# Interface substitutions in a nanobody designed against MoaC

The starting design is a 118-residue nanobody (VHH) that rests its CDR3, CDR2 and one framework face against a lysine-rich surface of the probable cyclic pyranopterin monophosphate synthase (MoaC) of *Pyrobaculum aerophilum*. All structures and binding effects described here are computed, not measured.

Target sequence: MIVDISKKPDVFRYARASANADVKKCNTAVAAKAATVASRYLPFLHPLPLSATAWCKDGKFYVEGIAHWQTGVEMDVLFGVLVGLLGSGAVKIENLRVEIKQKQTTPPIIENVNTSEAPITREGDLVASAYGRMKVVNLDIVKNPVEKGHPIYAAQTAAALNAKRLCELLGGPCPSVQHFKIEIITSDSVEVRTFIKARDITPAPEALFSAGVALLTIWDMIKKYEKDENGQYPYTYISELHLD

Starting binder: EVQLVESGGGLVQPGGSLTLSCAASGFTFSEYDLAWYRQAPGKKRELVAAIYSGGSTLYMDSVKGRFTISRDNAKNSVYLQMNSLRAEDTAVYYCARDSPYDYYFDYWGQGTLVTVSS

Computed backbone of the complex, before any changes:
Amino acid sequence: MIVDISKKPDVFRYARASANADVKKCNTAVAAKAATVASRYLPFLHPLPLSATAWCKDGKFYVEGIAHWQTGVEMDVLFGVLVGLLGSGAVKIENLRVEIKQKQTTPPIIENVNTSEAPITREGDLVASAYGRMKVVNLDIVKNPVEKGHPIYAAQTAAALNAKRLCELLGGPCPSVQHFKIEIITSDSVEVRTFIKARDITPAPEALFSAGVALLTIWDMIKKYEKDENGQYPYTYISELHLD
Amino acid sequence: EVQLVESGGGLVQPGGSLTLSCAASGFTFSEYDLAWYRQAPGKKRELVAAIYSGGSTLYMDSVKGRFTISRDNAKNSVYLQMNSLRAEDTAVYYCARDSPYDYYFDYWGQGTLVTVSS
């Protein structure tokens, strides 16, 4: 279910997300663009008129966004970080998290987006597997239907659809997906494993993307229960996302 | 002004029962989801149970079958019936209301202490 927001007022919504990754060049343009269209990929996000900026510093990739709108923008900027890092060639992503979210009376200063040249390399095996782990406070809620639906089943569906859609965001050649499999388990965290076979080019970025989308879909569906009284996520984040 | 006032906490022996109450004011109670959270010393605040405006309920596995959340829209109140209490249920219990504006629990009571000890 997409939650009814028809009575919510417009306010300025700000969020900044980050992740650690070892990339040579940062594709900040892809990240900023991806954040603005995140609702087309994460199934329960409301569309909004987002302005987004991305940058790298000291091994971290950042996306921040602002909208004058009815909903927060933290899931959109998280998605921007994920896609931006994949568009930068990342194969290991750590600590994908919301650094801060807030409502403001005036927009914060957002740096101009610097377009970077970080073309994705499509060399590699035609079979790829990825692993992701998300820390959550309320692990049991992931196993049960919530207001938006069942988090695990929704994540499996969102990941399968999105396994074929990364190249819409990155451009360039798209793998012809021949097989996709996803497993989601709950241990002391939410763990996901994806497996993809493709015909002509490596689906390694798609394995990471689909795993990340699964975790972000779960996060979005449970976020009401994960936020503290100040609307922050002190304990909820994707701790690791990497190729096997 | 939105207010949530918990009551009913106390000392109870293992296996005992306790009913927590939360009196709400300052908003149209029937339109909101309510939840009980708890925080044990040195631990993160965690969800215990939620009740939606439509009446459906959600329970964490650690309390399922032992605790019952309910609401009385006529009395603007939400309740937590706690049965078969265990030492690990010792915590400060908080009543919380969701926000239709910000999609999180934005108003919290001061909490009521539940101690389960022999």
């Amino acid at each position: 279910m997409i939650v009814d927001i028809s009575k919510k007022p417009d306010v300025f919504r700000y969020a900044r997300a980050s992740a650690n990754a070892d990339v040579k060049k940062c594709n900040t343009a892809v990240a900023a663009k991806a954040a603005t269209v995140a609702s087309r990929y994460l199934p329960f996000l409301h569309p909004l008129p987002l302005s987004a900026t991305a940058w790298c510093k000291d091994g971290k990739f950042y996306v921040e966004g602002i909208a004058h709108w009815q909903t927060g923008v933290e899931m959109d900027v998280l998605f921007g970080v994920l896609v931006g890092l994949l568009g930068s060639g990342a194969v290991k992503i750590e600590n994908l998290r919301v650094e801060i979210k807030q409502k403001q009376t005036t927009p914060p200063i957002i740096e101009n987006v610097n377009t970077s040249e970080a073309p994705i390399t499509r060399e590699g095996d035609l079979v790829a597997s990825a692993y992701g782990r998300m820390k959550v406070v309320n692990l049991d809620i992931v196993k049960n239907p919530v207001e938006k639906g069942h988090p695990i089943y929704a994540a499996q569906t969102a990941a399968a659809l999105n396994a074929k859609r990364l190249c819409e965001l990155l451009g360039g050649p798209c793998p012809s997906v021949q097989h996709f499999k996803i497993e989601i388990i709950t241990s002391d965290s939410v763990e996901v494993r994806t497996f993809i076979k493709a015909r002509d080019i490596t689906p390694a970025p798609e394995a990471l993307f689909s795993a990340g989308v699964a975790l972000l879909t779960i996060w979005d569906m449970i976020k009401k229960y994960e936020k503290d009284e100040n609307g922050q996520y002190p304990y909820t984040y994707i701790s690791e996302l990497h190729l096997d | 002004e939105v207010q949530l006032v918990e009551s009913g906490g106390g000392l109870v022996q293992p296996g005992g029962s306790l009913t927590l109450s939360c009196a709400a004011s300052g908003f149209t109670f029937s339109e909101y989801d309510l939840a009980w959270y708890r925080q044990a010393p040195g631990k993160k605040r965690e969800l215990v149970a939620a009740i939606y405006s439509g009446g459906s309920t959600l329970y964490m596995d650690s309390v399922k079958g032992r605790f019952t959340i309910s609401r009385d829209n006529a009395k603007n109140s939400v309740y937590l019936q706690m049965n078969s209490l265990r030492a690990e249920d010792t915590a400060v219990y908080y009543c919380a209301r969701d926000s239709p504006y910000d999609y999180y629990f934005d108003y919290w009571g001061q909490g009521t202490l539940v101690t389960v000890s022999s």

Numbering is sequential along each chain and follows no antibody scheme. Target Lys224 and Tyr225, both helical, form the centre of the site. Binder Asp33 and Asp98 make salt bridges with the lysine, Leu47, Tyr52 and Leu58 surround the tyrosine, and Phe105 lies against both. Each candidate is compared with its parent, the best design so far.

## 1. p.Asp98Trp + p.Phe105Asn

Predicted affinity for the p.Asp98Trp + p.Phe105Asn variant goes down sharply. These CDR3 substitutions remove both a carboxylate paired with target Lys224 and the ring covering Lys224 and Tyr225. No reliable pose emerges, and either change could be responsible.

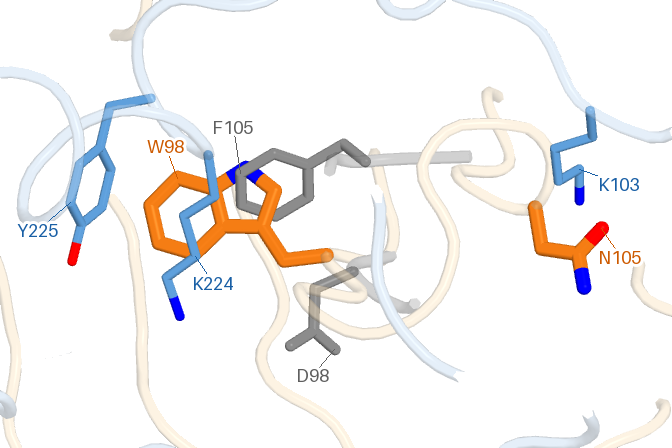
p.Asp98Trp + p.Phe105Asn near target Lys103, Lys224 and Tyr225, with the parent overlaid on the new pose (old side chains gray, new orange, target blue). In every panel, a dashed line is a polar contact in that particular model; the text follows the consensus of the predictions, so the two can differ.

## 2. p.Tyr101Trp + p.Tyr103Glu

The pair p.Tyr101Trp + p.Tyr103Glu seems to help predicted binding, and this candidate becomes the parent. In CDR3, Tyr103 lies against target Val3, Lys148, Lys223 and Lys224, whereas Glu103 forms salt bridges with Lys148 and Lys223, plausibly a better match for this basic patch. Binder Trp101 adds contact with target Val11 and Lys103, while binder Asp102 loses its bridge to Arg13. Neither substitution can be credited alone.

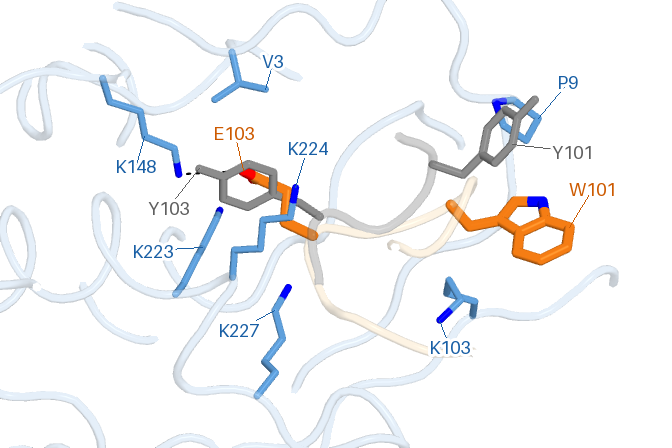
p.Tyr101Trp + p.Tyr103Glu with target Pro9, Lys103, Lys148 and Lys223.

## 3. p.Asp33Trp + p.Ala50Tyr

Variant p.Asp33Trp + p.Ala50Tyr gives a large loss of predicted affinity. In the parent, CDR1 Asp33 pairs with target Lys224 and CDR2 Ala50 grazes Tyr225. The candidate cannot be placed with confidence, perhaps because of the lost charge or crowding by two large rings.

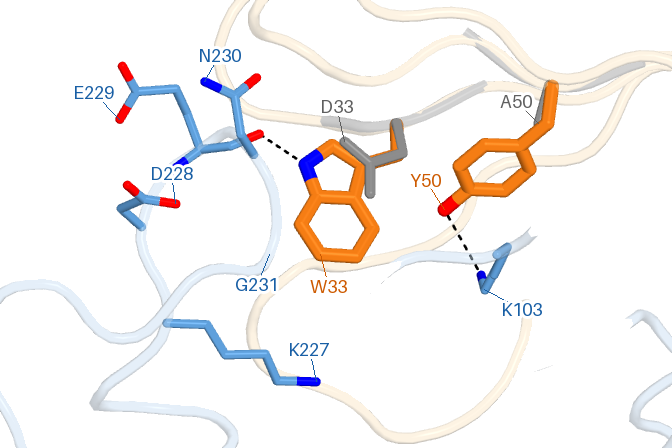
p.Asp33Trp + p.Ala50Tyr near target Lys227, Asp228 and Glu229, with the parent overlaid on the new pose.

## 4. p.Asp102Trp

After p.Asp102Trp, the binder is expected to lose affinity relative to the parent. CDR3 Asp102 bridges to target Lys101 and Lys227, although it sits near the like-charged Glu74. Tryptophan instead leans on target Arg13 and Lys103, and neighbouring binder Trp101 loses its contacts with Pro9, Arg13 and Lys103. The new packing apparently cannot repay these losses.

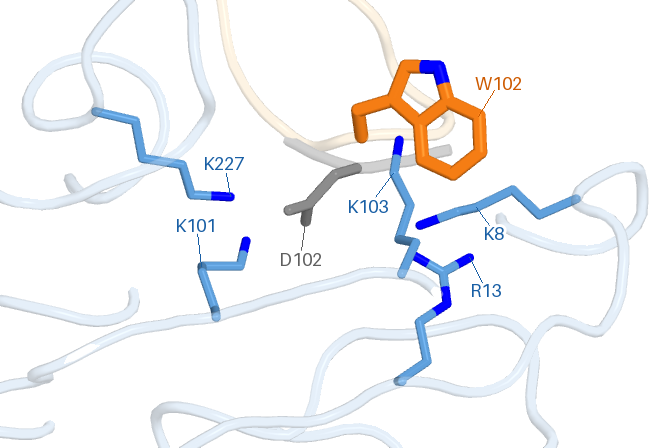
p.Asp102Trp with target Arg13, Lys101, Lys103 and Lys227.

## 5. p.Ser56Asn + p.Trp101Tyr

According to the structural model, p.Ser56Asn + p.Trp101Tyr leaves binding essentially unaffected, and the parent stays. Neither serine nor asparagine at CDR2 position 56 engages the target steadily. Binder Tyr101 gives up target Val11 but keeps Pro9, Lys103 and the backbone hydrogen bond to Arg13, suggesting that the smaller ring suffices.

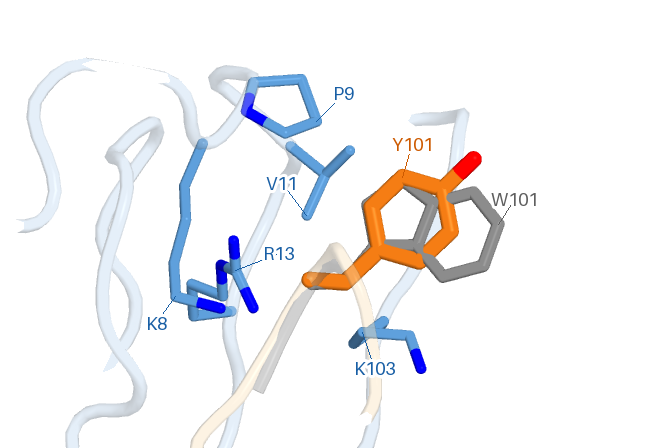
p.Trp101Tyr with target Pro9, Val11, Arg13 and Lys103.

## 6. p.Ala50Gly + p.Trp101Tyr

Given p.Ala50Gly + p.Trp101Tyr, predicted binding rises slightly, and both substitutions are carried forward. Binder Tyr101 behaves as in candidate 5. Gly50 drops a marginal contact with target Tyr225, while binder Tyr52 gains a hydrogen bond to the backbone of target Glu147, possibly through a small adjustment of CDR2.

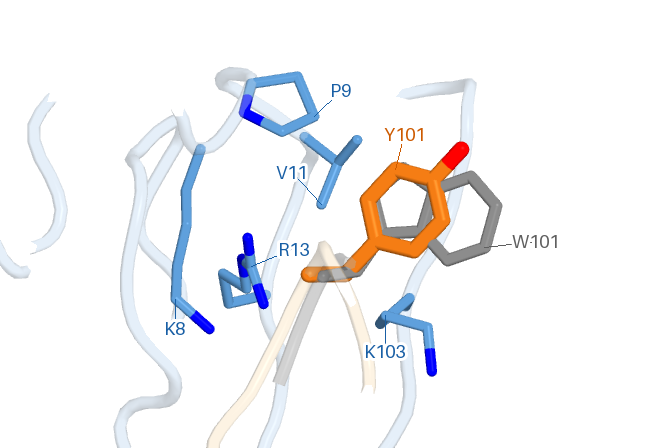
p.Trp101Tyr beside target Lys8, Pro9, Val11, Arg13 and Lys103.

## 7. p.Asp102Trp + p.Glu103Tyr + p.Phe105Gln

Predicted affinity for the p.Asp102Trp + p.Glu103Tyr + p.Phe105Gln variant falls steeply. CDR3 surrenders the carboxylates that pair with target Lys101, Lys227, Lys148 and Lys223, along with the ring against Lys224 and Tyr225. The resulting pose is uncertain, and the three effects cannot be separated.

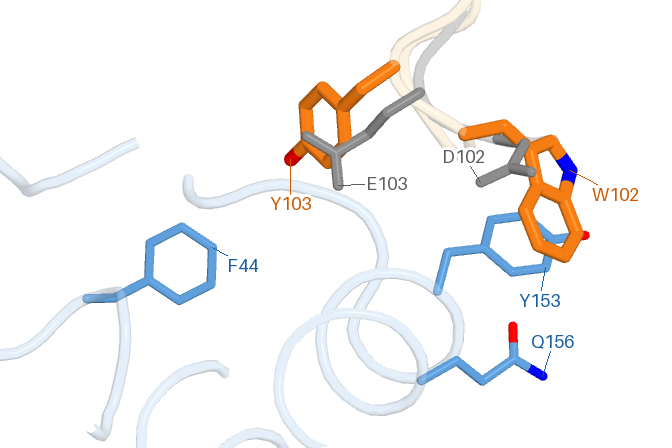
p.Asp102Trp + p.Glu103Tyr near target Phe44, Tyr153 and Gln156, with the parent overlaid on the new pose.

## 8. p.Gly50Ala + p.Ser56Arg

The combination p.Gly50Ala + p.Ser56Arg seems to hurt modelled binding slightly. Neither parent residue has a steady partner. Binder Ala50 only brushes target Tyr225, and Arg56 skims Val146 and Glu147 without forming a salt bridge, so the added charge appears to earn little.

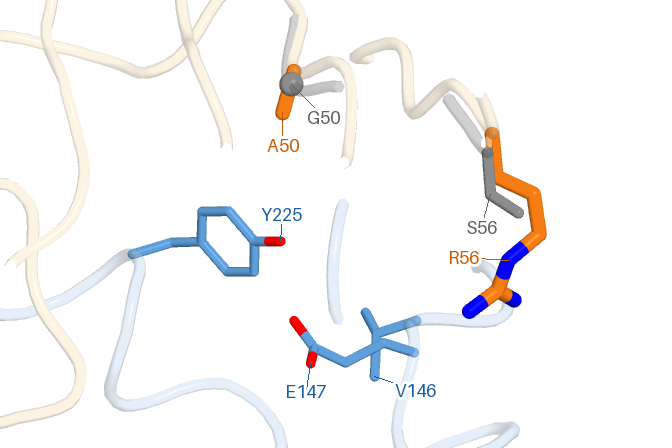
p.Gly50Ala + p.Ser56Arg with target Val146, Glu147 and Tyr225.

## 9. p.Gly50Ser + p.Ser56Tyr + p.Tyr107Ser

Variant p.Gly50Ser + p.Ser56Tyr + p.Tyr107Ser yields a predicted affinity gain and becomes the parent. Two idle CDR2 positions now engage: Ser50 hydrogen-bonds to target Tyr225, while Tyr56 covers Val146 and Glu147 and hydrogen-bonds to the Pro145 backbone. Together these plausibly outweigh the hydrogen bonds lost from binder Leu47 to target Asn138 and from Tyr52 to Glu147. CDR3 position 107 has no steady contact before or after.

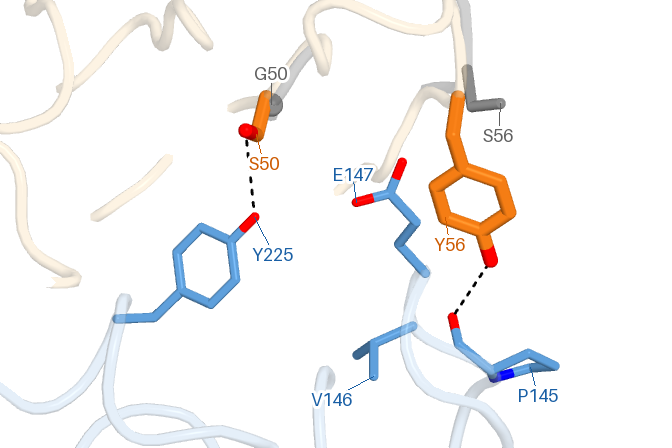
p.Gly50Ser + p.Ser56Tyr with target Pro145, Val146, Glu147 and Tyr225.

## 10. p.Ser50Ala + p.Tyr56His + p.Ser107Tyr

After p.Ser50Ala + p.Tyr56His + p.Ser107Tyr, the binder shows lower computed affinity than the parent. Its Ala50 lacks the hydroxyl that bonds to target Tyr225, and the shorter His56 lets go of the Pro145–Glu147 loop. Binder position 107 remains unengaged, so the CDR2 changes are the likelier cause.

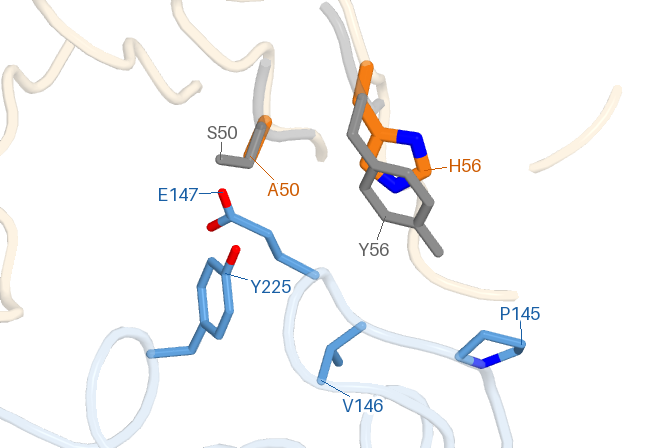
p.Ser50Ala + p.Tyr56His with target Pro145, Val146, Glu147 and Tyr225.

## 11. p.Gly54Ser

According to the structural model, p.Gly54Ser increases binding, and it is retained. Glycine at this CDR2 position has no steady partner, whereas serine hydrogen-bonds to target Glu147. A small hydroxyl suits a carboxylate and may account for the gain in this background, even though framework Trp108 loses contact with target Glu229.

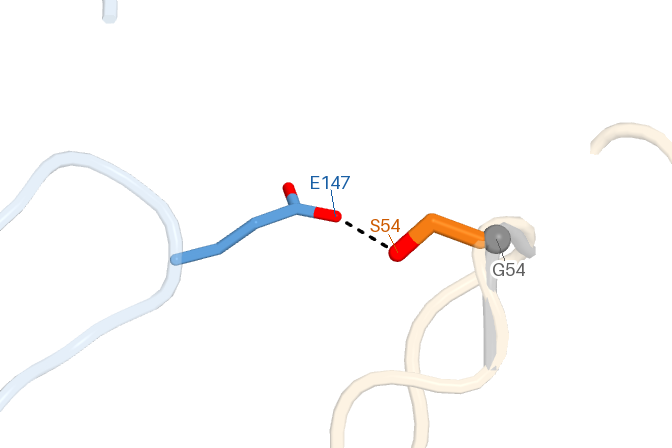
p.Gly54Ser with target Glu147.

## 12. p.Ser54Gln + p.Phe105Val

Given p.Ser54Gln + p.Phe105Val, predicted binding drops severely, and no dependable pose is found. Glutamine may be too long to reproduce the serine's bond to target Glu147, and valine too short to cover Lys224 and Tyr225. As in candidates 1 and 7, losing the ring of binder Phe105 accompanies a large decline, though always alongside other substitutions.

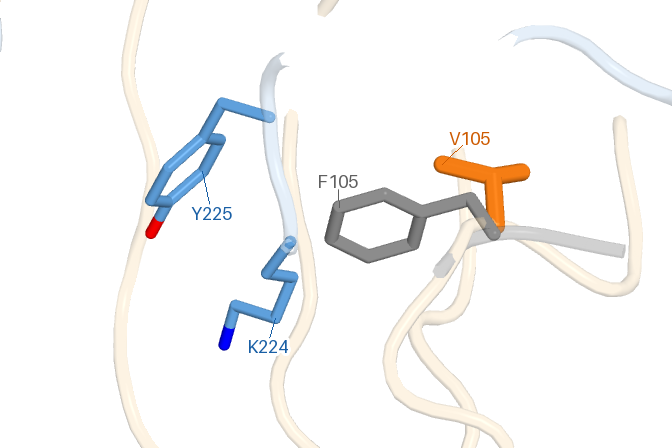
p.Phe105Val with target Lys224 and Tyr225.

## 13. p.Phe105Tyr

Predicted affinity for the p.Phe105Tyr variant goes down. The ring still rests on target Lys224 and Tyr225. Binder Glu103 loses packing against target Lys223, but other contacts appear, including a bridge from framework Asp61 to target Lys143. The contacts do not clearly explain the loss, although the added hydroxyl may be poorly accommodated.

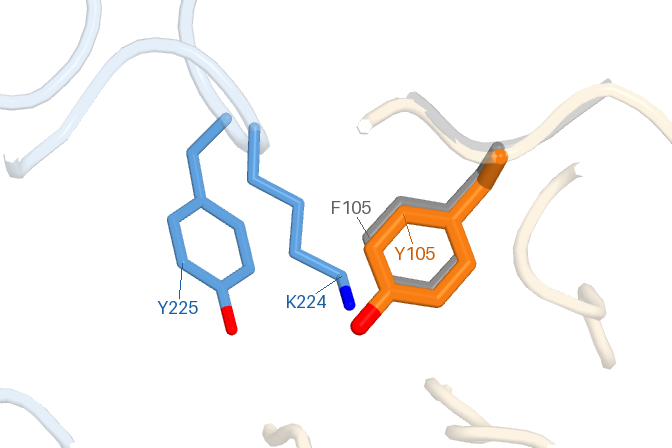
p.Phe105Tyr with target Lys224 and Tyr225.

## 14. p.Tyr32His + p.Ser50Ala + p.Ser54Gly

The set p.Tyr32His + p.Ser50Ala + p.Ser54Gly seems neutral for predicted binding, and the parent stays. Hydrogen bonds from binder Ser50 and Ser54 to target Tyr225 and Glu147 disappear, although Ala50 still lies against Tyr225. CDR1 position 32 has no steady contact with either side chain. The contacts leave this parity unexplained, and it suggests that neither serine is indispensable.

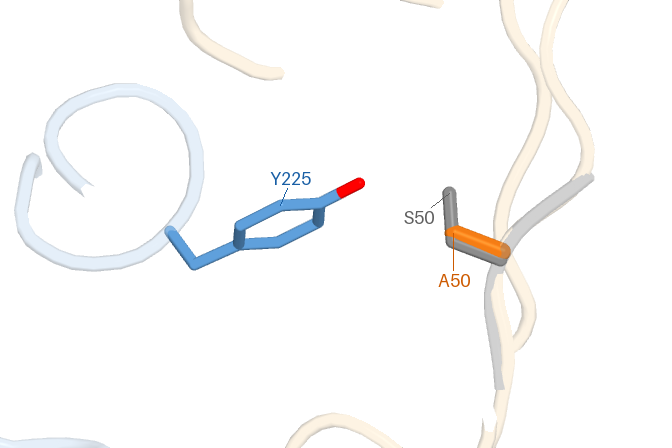
p.Ser50Ala with target Tyr225.

## What the target wants from a binder

The best design is candidate 11, predicted to bind far better than the start and with a confidently modelled interface. It carries p.Ala50Ser + p.Gly54Ser + p.Ser56Tyr + p.Tyr103Glu + p.Tyr107Ser.

Final binder: EVQLVESGGGLVQPGGSLTLSCAASGFTFSEYDLAWYRQAPGKKRELVASIYSSGYTLYMDSVKGRFTISRDNAKNSVYLQMNSLRAEDTAVYYCARDSPYDEYFDSWGQGTLVTVSS

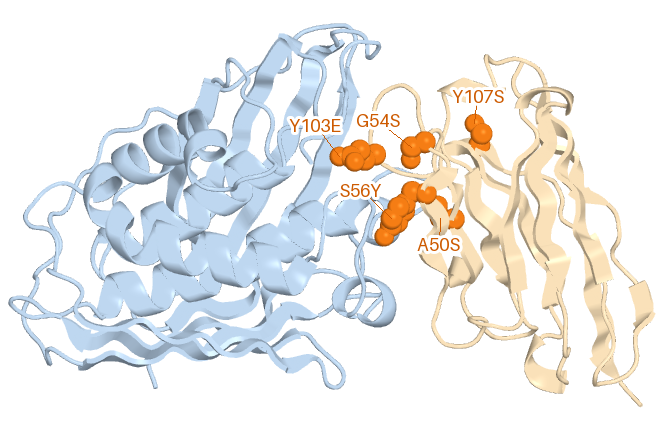
The final complex, with the target pale blue, the binder pale orange and side chains that differ from the start as orange spheres.

The predictions favor acidic side chains around an aromatic centre. Binder Phe105 covers target Lys224 and Tyr225, with Leu47 and Leu58 against Ile141 and Tyr225. Binder carboxylates meet the target's lysines: Asp33 and Asp98 pair with Lys224, Asp102 with Lys101 and Lys227, and Glu103 with Lys148 and Lys223. In CDR2, the favored arrangement has small residues at 50 and 54, serine in the best design, and tyrosines at 52 and 56 against the target's Pro145–Glu147 loop. Binder position 101 accepts tyrosine or tryptophan.

The predictions disfavor replacing binder Phe105, even with tyrosine, and exchanging lysine-paired carboxylates for bulky aromatics. A large ring at binder position 50 is also suspect, although it is never tested alone.